The target is the opioid growth factor receptor (OGFr) conserved domain-containing protein from Marinicauda pacifica.

Target sequence: MLTLGQNEEACVSALLEFLEGEGLPGHGLTIDEILASSNDQLERDHQFIQWVFPNRQPSRFNWSAPVLTEAEIEGICQSGVAAVYLRRALARMRKFYSETDAWMAPKDHNHLRITRILEAAALLLGIDEARRFLHFVEERVSNGETPVS

Starting antibody Fv, heavy (HC) and light (LC) chains, each numbered sequentially: VH: QVQLVQSGAEVKKPGSSVKVSCKASGGTFSNDWFSWVRQAPGQGLEWMGWIYTGDGETNYAQKFQGRVIITADESSNTAYMELNSLKSEDTAVYYCAKDLNKKKRKKGKVDFDYNIIWGQGTMVTVSS VL: DIVLTQTPLSLPVSLGDQASISCRSSQSLNFLGLFTFFHWYLQKPGQSPKLLIYKRPNYFSGVPDRFSGSGSGTDFTLKISRVEAEDLGVYFCSQDNVLEVGTFGAGTKLELK

Computed backbone of the complex, before any changes:
């Protein structure tokens, strides 16, 4: 016999609270503070990407990194506040990738970050949002490369 | 001029482990990609996995998942590959490799000189 | 996993011949140029492999003009316009990206007839 209260409790998590503007457990930074960070700070920060753009994959080196559950995906998808923050995070990352160019090297750790951003956007905001971000990246790469003969 | 110098040849028994080192010299050891590749005698090349030294993230080929551990020590400029539960099929030369990127700028655009440099190889022989 | 199929596995030549080596990928390699790179390596006996060419038109410094690479998607070709003794060895194609561990073709041995 299922009760009505169980699903309400399952949607509350540290990850959802963070995506709604609360600070990280133990760390204290809010998503607002992370998105206000400089390009250099975002490049060096190895933790923010896993909280701002979570997916179903565990991190080998950040054991506190969240791993999305199906209940969390549902809760985040139903949160208008989280959607606003996620869209702002996408805009911040577009700004980062438009203002920097080191990531366009043949191999760069930002290729992993971009993949995670696309996965989270598809899961949490929908495929159209992910395709828009992908199109931005593809356009930036095409304009940033010059054939040398 | 960046060079990769690997540890010496090893002879191991089945069931044991080996840890091969790869020391980078002549440059900086940060935010770099190190890969491990092996080549059994008379055979082709086989990627084993990589590490990104900026955050320590690794990825391993499916064949080696659960048996290989790739690490890096920034203080000694050294990457390591440990292969556990050795079998005779693991007899091979083990190479480390490092990506090199040099940014070039042209008016309005950016490009890169890209290379991969390789260590000299480490022979690991697994026999009883 | 992306499988790279090289043909031929052995290519006997005379010095001065034109040589052509093919590599076919099981999946298209054109998805986001940043995430997947195609390479050609030469390995001489007793030596580590050396990068000859990657997919973009940029060449490693010191690669002779007689080497050229072409192809996109699934089909890639390395051509040598006039084979010299220093060109003998085993040629490997390879693909690499940060999402998965890369793969190699089985190799093509360029050898004298």
């Amino acid at each position: 016999m299922l009760t009505l209260g169980q699903n309400e409790e399952a949607c509350v998590s540290a990850l959802l609270e963070f995506l709604e503007g609360e600070g990280l457990p133990g760390h204290g930074l809010t998503i607002d503070e992370i998105l206000a960070s400089s390009n250099d700070q975002l490049e060096r920060d190895h933790q923010f990407i896993q909280w701002v753009f979570p997916n179903r994959q565990p991190s080998r080196f950040n054991w506190s990194a969240p791993v999305l559950t199906e209940a969390e995906i549902e809760g985040i998808c139903q949160s208008g506040v989280a959607a606003v923050y996620l869209r702002r995070a996408l805009a911040r990352m577009r700004k980062f990738y438009s203002e920097t160019d080191a990531w366009m090297a043949p191999k760069d750790h930002n290729h992993l970050r971009i993949t995670r951003i696309l996965e989270a956007a598809a899961l949490l905001l929908g495929i159209d949002e992910a395709r828009r971000f992908l199109h931005f990246v593809e356009e930036r790469v095409s304009n940033g490369e010059t054939p040398v003969s | 001029q960046v060079q990769l110098v690997q540890s010496g040849a090893e002879v191991k028994k089945p069931g044991s482990s080996v840890k091969v080192s790869c020391k980078a010299s002549g440059g900086t050891f940060s935010n770099d990609w190190f890969s491990w590749v092996r080549q059994a005698p008379g055979q082709g090349l086989e990627w084993m996995g990589w590490i990104y030294t900026g955050d320590g993230e690794t990825n391993y080929a499916q064949k080696f998942q659960g048996r290989v551990i790739i690490t890096a020590d920034e203080s000694s400029n050294t990457a390591y590959m440990e292969l556990n539960s050795l079998k005779s099929e693991d007899t091979a030369v083990y190479y480390c490799a490092k990506d090199l990127n040099k940014k070039k700028r042209k008016k309005g655009k950016v490009d890169f000189d890209y290379n991969i440099i390789w260590g000299q190889g480490t022979m690991v022989t697994v026999s009883s | 996993d992306i499988v790279l199929t090289q043909t031929p596995l052995s290519l006997p030549v005379s010095l001065g011949d034109q040589a052509s080596i093919s590599c076919r990928s099981s999946q298209s390699l054109n998805f986001l140029g940043l995430f997947t790179f195609f390479h050609w390596y030469l390995q001489k006996p007793g030596q580590s492999p050396k990068l000859l060419i990657y997919k973009r038109p940029n060449y490693f410094s010191g690669v002779p003009d007689r080497f050229s690479g072409s192809g996109s998607g699934t089909d890639f070709t390395l051509k040598i316009s006039r084979v010299e003794a220093e060109d003998l060895g085993v040629y490997f194609c390879s693909q690499d990206n940060v999402l998965e561990v890369g793969t190699f073709g089985a190799g093509t041995k360029l050898e004298l007839k």

Every structure and binding outcome here is a prediction from a modeled interface, not a measurement.

## Trial 1

The first change is proline in place of LC Val98, which rests against target Lys107, His111 and Leu112. After this change, the binder shows a predicted gain in affinity and becomes the parent. Proline keeps only the Leu112 contact, while HC Phe112 picks up target Ala102 and LC Tyr54 reaches Pro106. The ring may stiffen its loop in a useful shape.

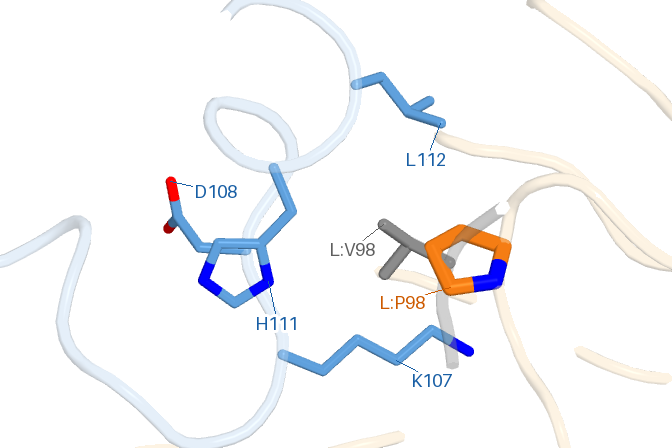
Proline in place of LC Val98 near target Lys107, His111 and Leu112, with the old side chain gray, the new one orange and target residues blue. Only one of the repeated predictions is pictured each time, with dashes for its possible hydrogen bonds; the description keeps to bonds found in a majority of the models.

## Trial 2

Alanine replaces HC Lys103, tyrosine HC Asp111, and valine LC Phe35. The lysine forms a salt bridge with target Asp101, the aspartate has no lasting contact, and the phenylalanine lies against His111. The predicted effect on binding is unfavorable. Tyrosine reaches target Pro147, but alanine loses the bridge and valine only grazes Pro106. Either loss could contribute.

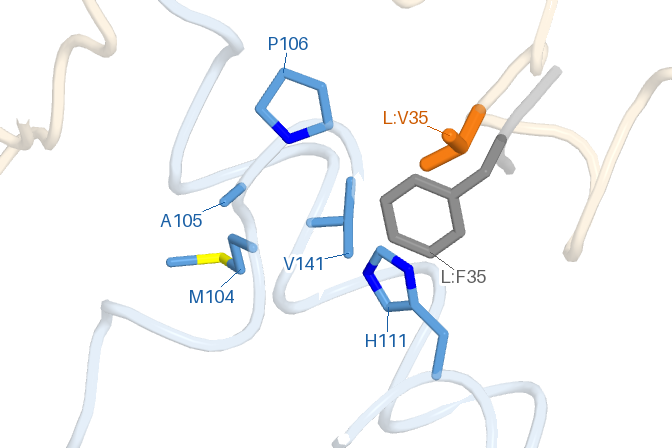
Valine in place of LC Phe35, with target Met104, Pro106 and His111.

## Trial 3

This trial puts leucine in place of HC Asp111, aspartate in place of HC Phe112, and leucine in place of LC Phe35. Asp111 is unengaged, Phe112 covers target Ala102, Met104, Ala105 and Pro106, and Phe35 meets His111. Once these are in the sequence, predicted affinity is far lower. No reliable pose emerges. Putting a charge against that nonpolar patch is a plausible cause, though it is not isolated.

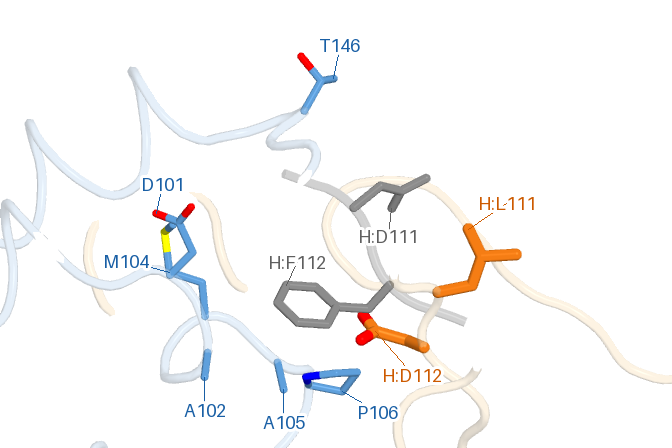
Aspartate in place of HC Phe112 and leucine in place of HC Asp111, with target Ala102, Met104, Ala105 and Pro106.

## Trial 4

Tyrosine replaces the unengaged HC Asp111, and glutamate replaces LC Asp96, a salt-bridge partner of target Lys107. If both changes are made, the binder is expected to bind worse. Tyrosine brushes target Pro147, and glutamate holds no contact. The charge is conserved, so the bridge may depend on aspartate's shorter reach.

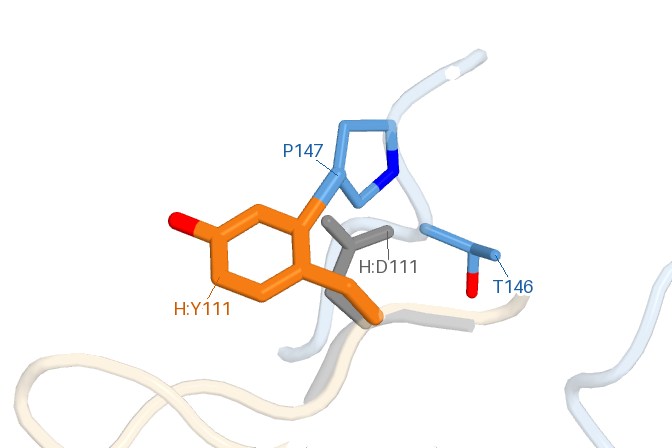
Tyrosine in place of HC Asp111, with target Thr146 and Pro147.

## Trial 5

The only change is isoleucine in place of HC Phe112, the ring covering target Ala102 and Met104 through Pro106. This variant is predicted to bind less strongly. Isoleucine keeps Ala102 and Ala105 but loses Met104 and Pro106, and neighboring HC Asn101 and Val110 also shed contacts. Being hydrophobic seems insufficient here: the patch probably needs a broad, flat side chain.

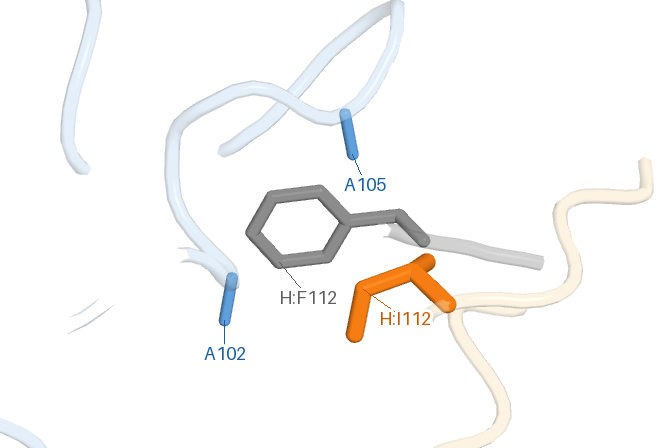
Isoleucine in place of HC Phe112, with target Ala102 and Ala105 and the old binder overlaid on the new pose.

## Trial 6

Asparagine replaces HC Lys109, which hydrogen-bonds to the backbone of target Asn143, and leucine replaces LC Phe31, which contacts His111. The pair is about neutral for predicted affinity, and the parent stays. Both new residues only skim the target, suggesting that neither original contact is essential.

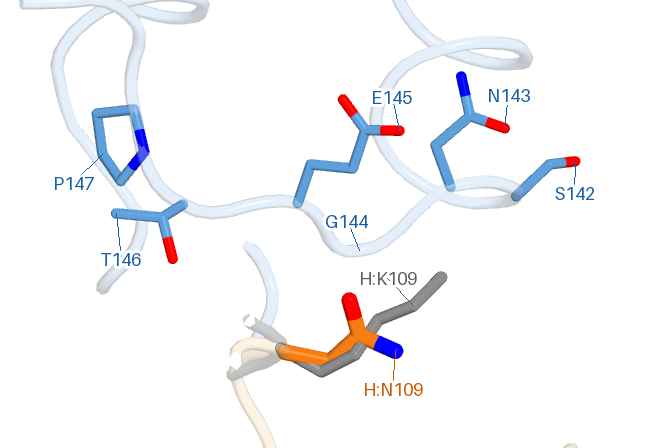
Asparagine in place of HC Lys109, with target Asn143, Gly144 and Glu145.

## Trial 7

Tyrosine replaces HC Asp111 and arginine replaces LC Tyr59, neither of which steadily touches the target. After these changes, the model shows a loss in affinity relative to the parent. The new residues also stay unengaged, and LC Lys55 takes over from LC Tyr54 at target Pro106. The contacts do not explain the loss.

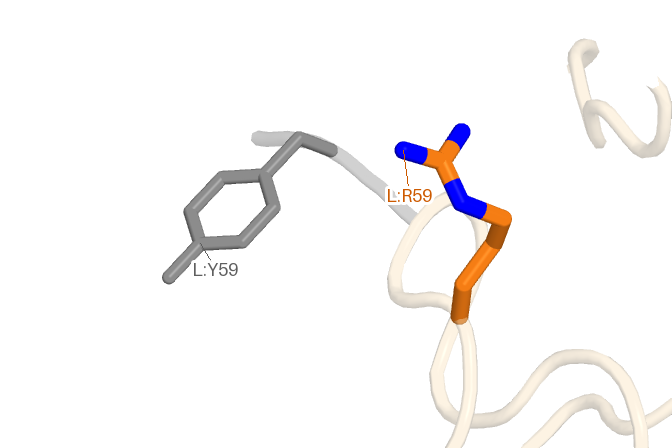
Arginine in place of LC Tyr59, with the old binder overlaid on the new pose and no target residue near enough to draw.

## Trial 8

Aspartate replaces LC Leu32, which sits against target Leu118, and valine replaces LC Pro57, which grazes Val141. The computed effect on binding is strongly unfavorable. The model finds no convincing arrangement. A carboxylate would be costly to bury among hydrophobic helix residues, although removing the proline could also disturb its loop.

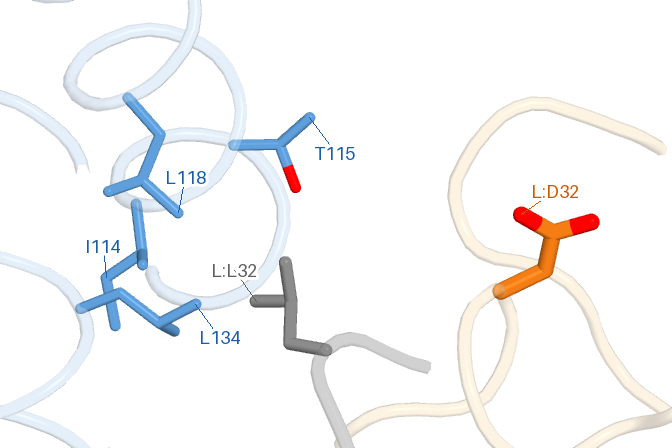
Aspartate in place of LC Leu32, overlaid on the earlier pose, with target Ile114, Leu118 and Leu134.

## Trial 9

Aspartate goes in place of HC Tyr114, whose ring lies against target Pro106. With this single change, predicted affinity is much lower. No dependable pose remains. Aromatic rings stack well on proline, and a small charged group probably cannot replace that packing or the tyrosine's support of its own loop.

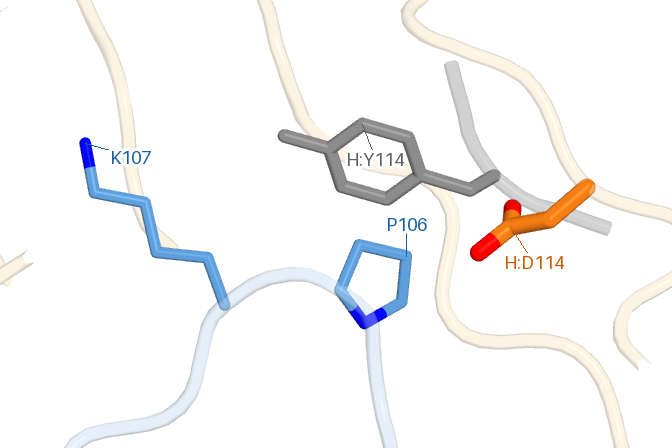
Aspartate in place of HC Tyr114, with target Pro106 and Lys107.

## Trial 10

Proline replaces HC Trp33, arginine HC Lys109, and tyrosine LC Pro57. The tryptophan spans target Lys107, His109 and Leu112, the lysine bonds to the Asn143 backbone, and Pro57 brushes Val141. With all three, the binder is predicted to bind worse. Arginine adds a backbone bond to target Glu145 and tyrosine settles against Val141 and Glu145, but Pro33 retains only Lys107. Losing the aromatic ring may outweigh those additions.

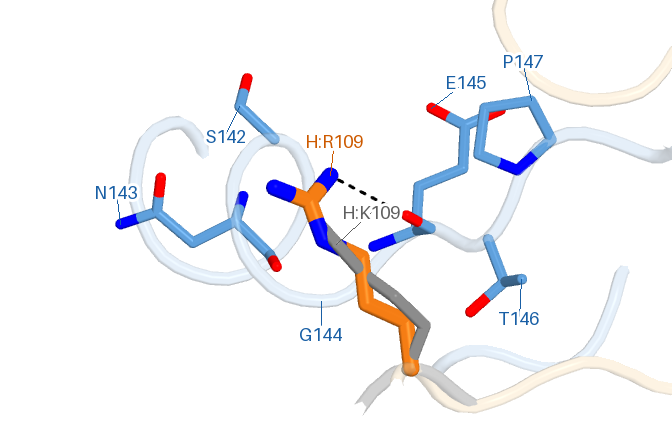
Arginine in place of HC Lys109, with target Asn143, Glu145 and Thr146.

## Trial 11

Phenylalanine replaces HC Trp33, which touches target Lys107, His109 and Leu112, and asparagine replaces LC Leu99, which touches Leu112 and Thr115. This variant is expected to bind more strongly and becomes the parent. Phenylalanine keeps the tryptophan's partners and adds Asp108, asparagine hydrogen-bonds to Thr115, and HC Trp50 now reaches target Leu112. A compact ring and a polar partner for threonine both seem suitable, but their contributions cannot be separated.

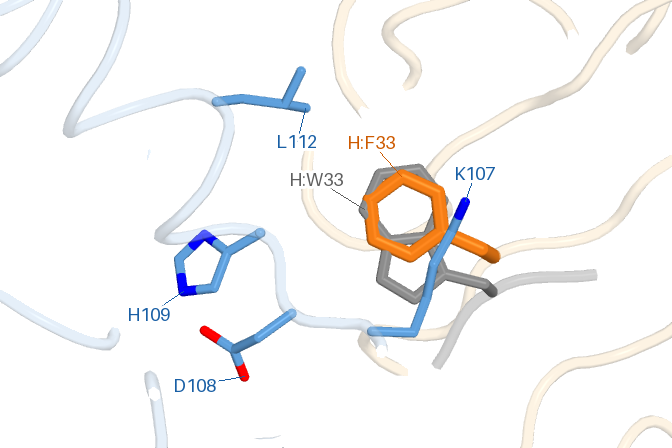
Phenylalanine in place of HC Trp33, with target Lys107, Asp108, His109 and Leu112.

## Trial 12

Leucine goes in place of HC Tyr52, which leans on target His109. The substitution leaves predicted affinity about unchanged, so the parent is kept. Leucine makes the same contact, suggesting that this site needs some bulk but not specifically a ring or hydroxyl.

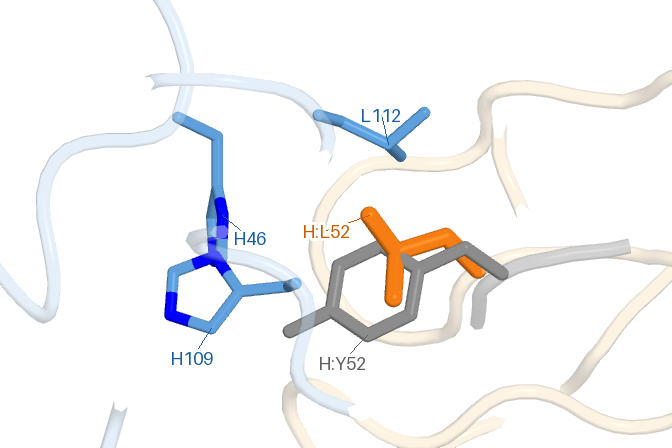
Leucine in place of HC Tyr52, with target His46, His109 and Leu112.

## Trial 13

Phenylalanine replaces HC Asp99, lysine HC Phe112, and asparagine LC Leu32. The old residues contact target Lys107, the Ala102 to Pro106 patch, and Ile114, respectively. After these changes, the binder shows a large predicted loss in affinity. No pose is trustworthy. Each change plausibly mismatches its site, removing an acid beside a lysine or setting a polar group on a nonpolar surface.

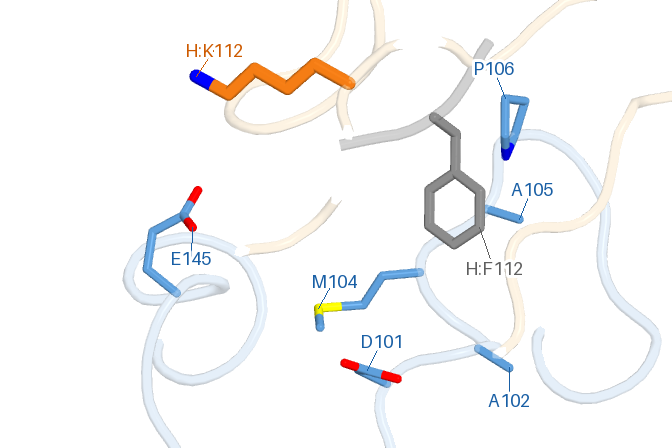
Lysine in place of HC Phe112, with target Ala102, Met104, Ala105 and Pro106.

## Trial 14

Tryptophan replaces HC Phe112, glycine LC Asn30, and methionine LC Phe35. Phe112 covers its usual patch, Asn30 has no lasting contact, and Phe35 now only grazes target Met104 and His111. The predicted effect is favorable, and this becomes the parent. Tryptophan covers the same patch, methionine packs against His111, and glycine stays unengaged. Elsewhere, HC Glu57 gains target Phe61, HC Asn101 gains Pro106, and HC Lys109 gains Glu145. The wider ring and flexible methionine may fit more snugly, though no change is tested alone.

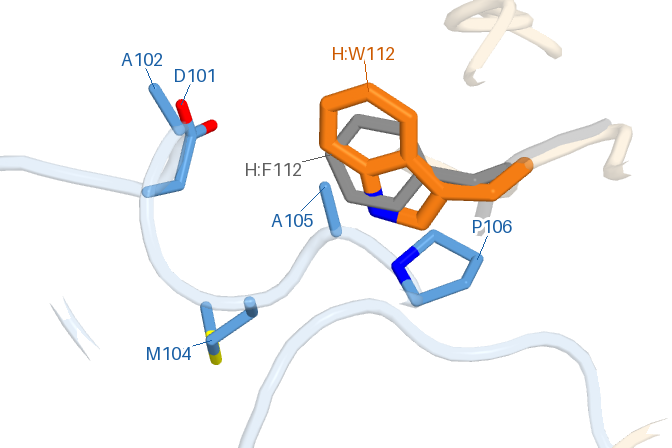
Tryptophan in place of HC Phe112, with target Ala102, Met104, Ala105 and Pro106.

## Trial 15

Phenylalanine goes in place of LC Leu32, now between target Ile114 and Val137. Once it is in the sequence, computed affinity is lower. The ring keeps Ile114 and trades Val137 for Leu134, while LC Met35 loses target His111 and HC Lys109 loses Glu145. The extra bulk may displace neighboring contacts.

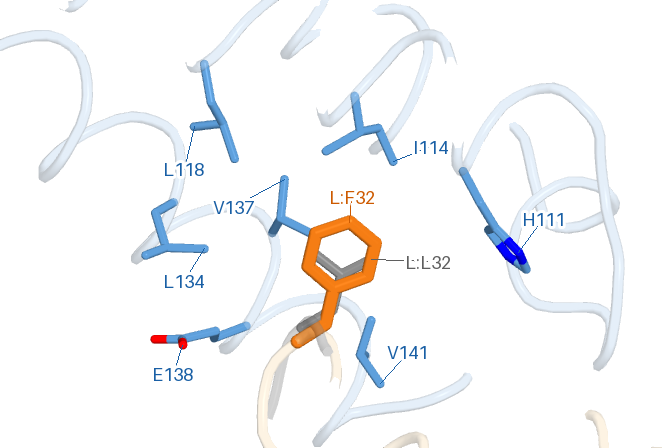
Phenylalanine in place of LC Leu32, with target Ile114, Leu134 and Val137.

## Trial 16

Isoleucine replaces HC Val110, glutamate LC Phe31, and phenylalanine LC Met35. The valine skims target Asp101 and Thr146, and the other two contact His111. If these changes are made, the binder is predicted to bind worse. Isoleucine behaves like valine, glutamate disengages, and Phe35 reaches target Trp103, His111 and Ile114. However, the salt bridges from HC Asp99 to target Lys107 and HC Lys103 to Asp101 disappear, which may outweigh the added packing.

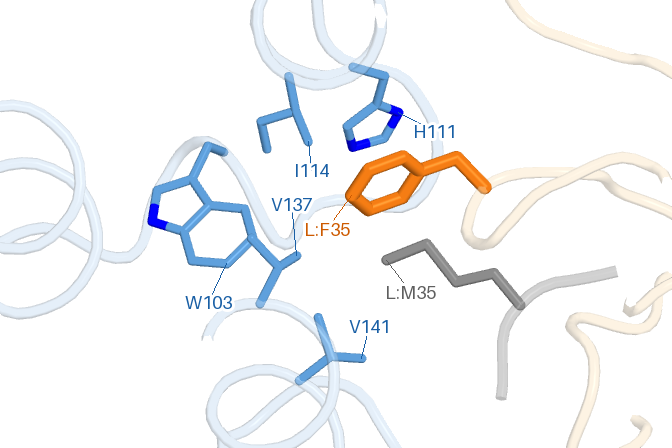
Phenylalanine in place of LC Met35, with target Trp103, His111 and Ile114 and the old binder overlaid on the new pose.

## The final design

The best design comes from trial 14 and is predicted to bind far better than the start, with a confidently modeled interface. It carries HC Phe33 and Trp112, and LC Gly30, Met35, Pro98 and Asn99.

Final sequence: VH: QVQLVQSGAEVKKPGSSVKVSCKASGGTFSNDFFSWVRQAPGQGLEWMGWIYTGDGETNYAQKFQGRVIITADESSNTAYMELNSLKSEDTAVYYCAKDLNKKKRKKGKVDWDYNIIWGQGTMVTVSS VL: DIVLTQTPLSLPVSLGDQASISCRSSQSLGFLGLMTFFHWYLQKPGQSPKLLIYKRPNYFSGVPDRFSGSGSGTDFTLKISRVEAEDLGVYFCSQDNPNEVGTFGAGTKLELK

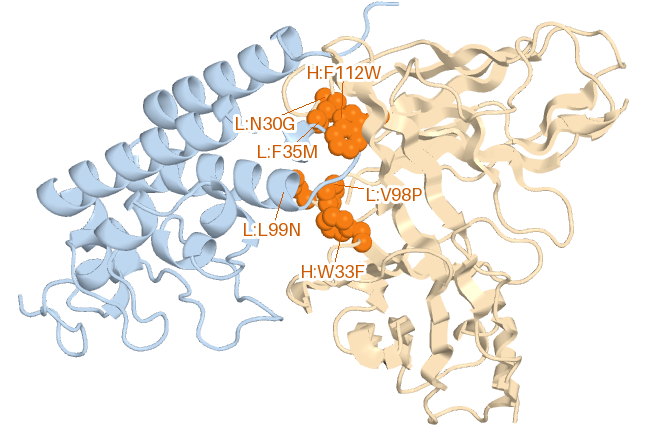
The final complex, with the target pale blue, the binder pale orange and side chains that differ from the start as orange spheres.

## What this target wants

The predictions favor aromatic coverage of target Ala102 and Met104 through Pro106, with tryptophan or phenylalanine at HC 112 and tyrosine at HC 114. They also favor keeping charged partners nearby: HC Asp99 and LC Asp96 for target Lys107, and HC Lys103 for Asp101.

Around target His109, His111, Leu112 and Thr115, the preferred combination is HC Phe33 with LC Met35, Pro98 and Asn99, though only the proline's benefit is isolated. Leucine at LC 32 suits the hydrophobic helix surface near target Ile114 and Val137. HC 52 tolerates leucine.

The predictions argue against charges at HC 112 or 114, a smaller branched residue at HC 112, and a bulky ring at LC 32. Polar residues at LC 32 and replacements for HC Asp111 also warrant caution, although they appear only alongside other changes.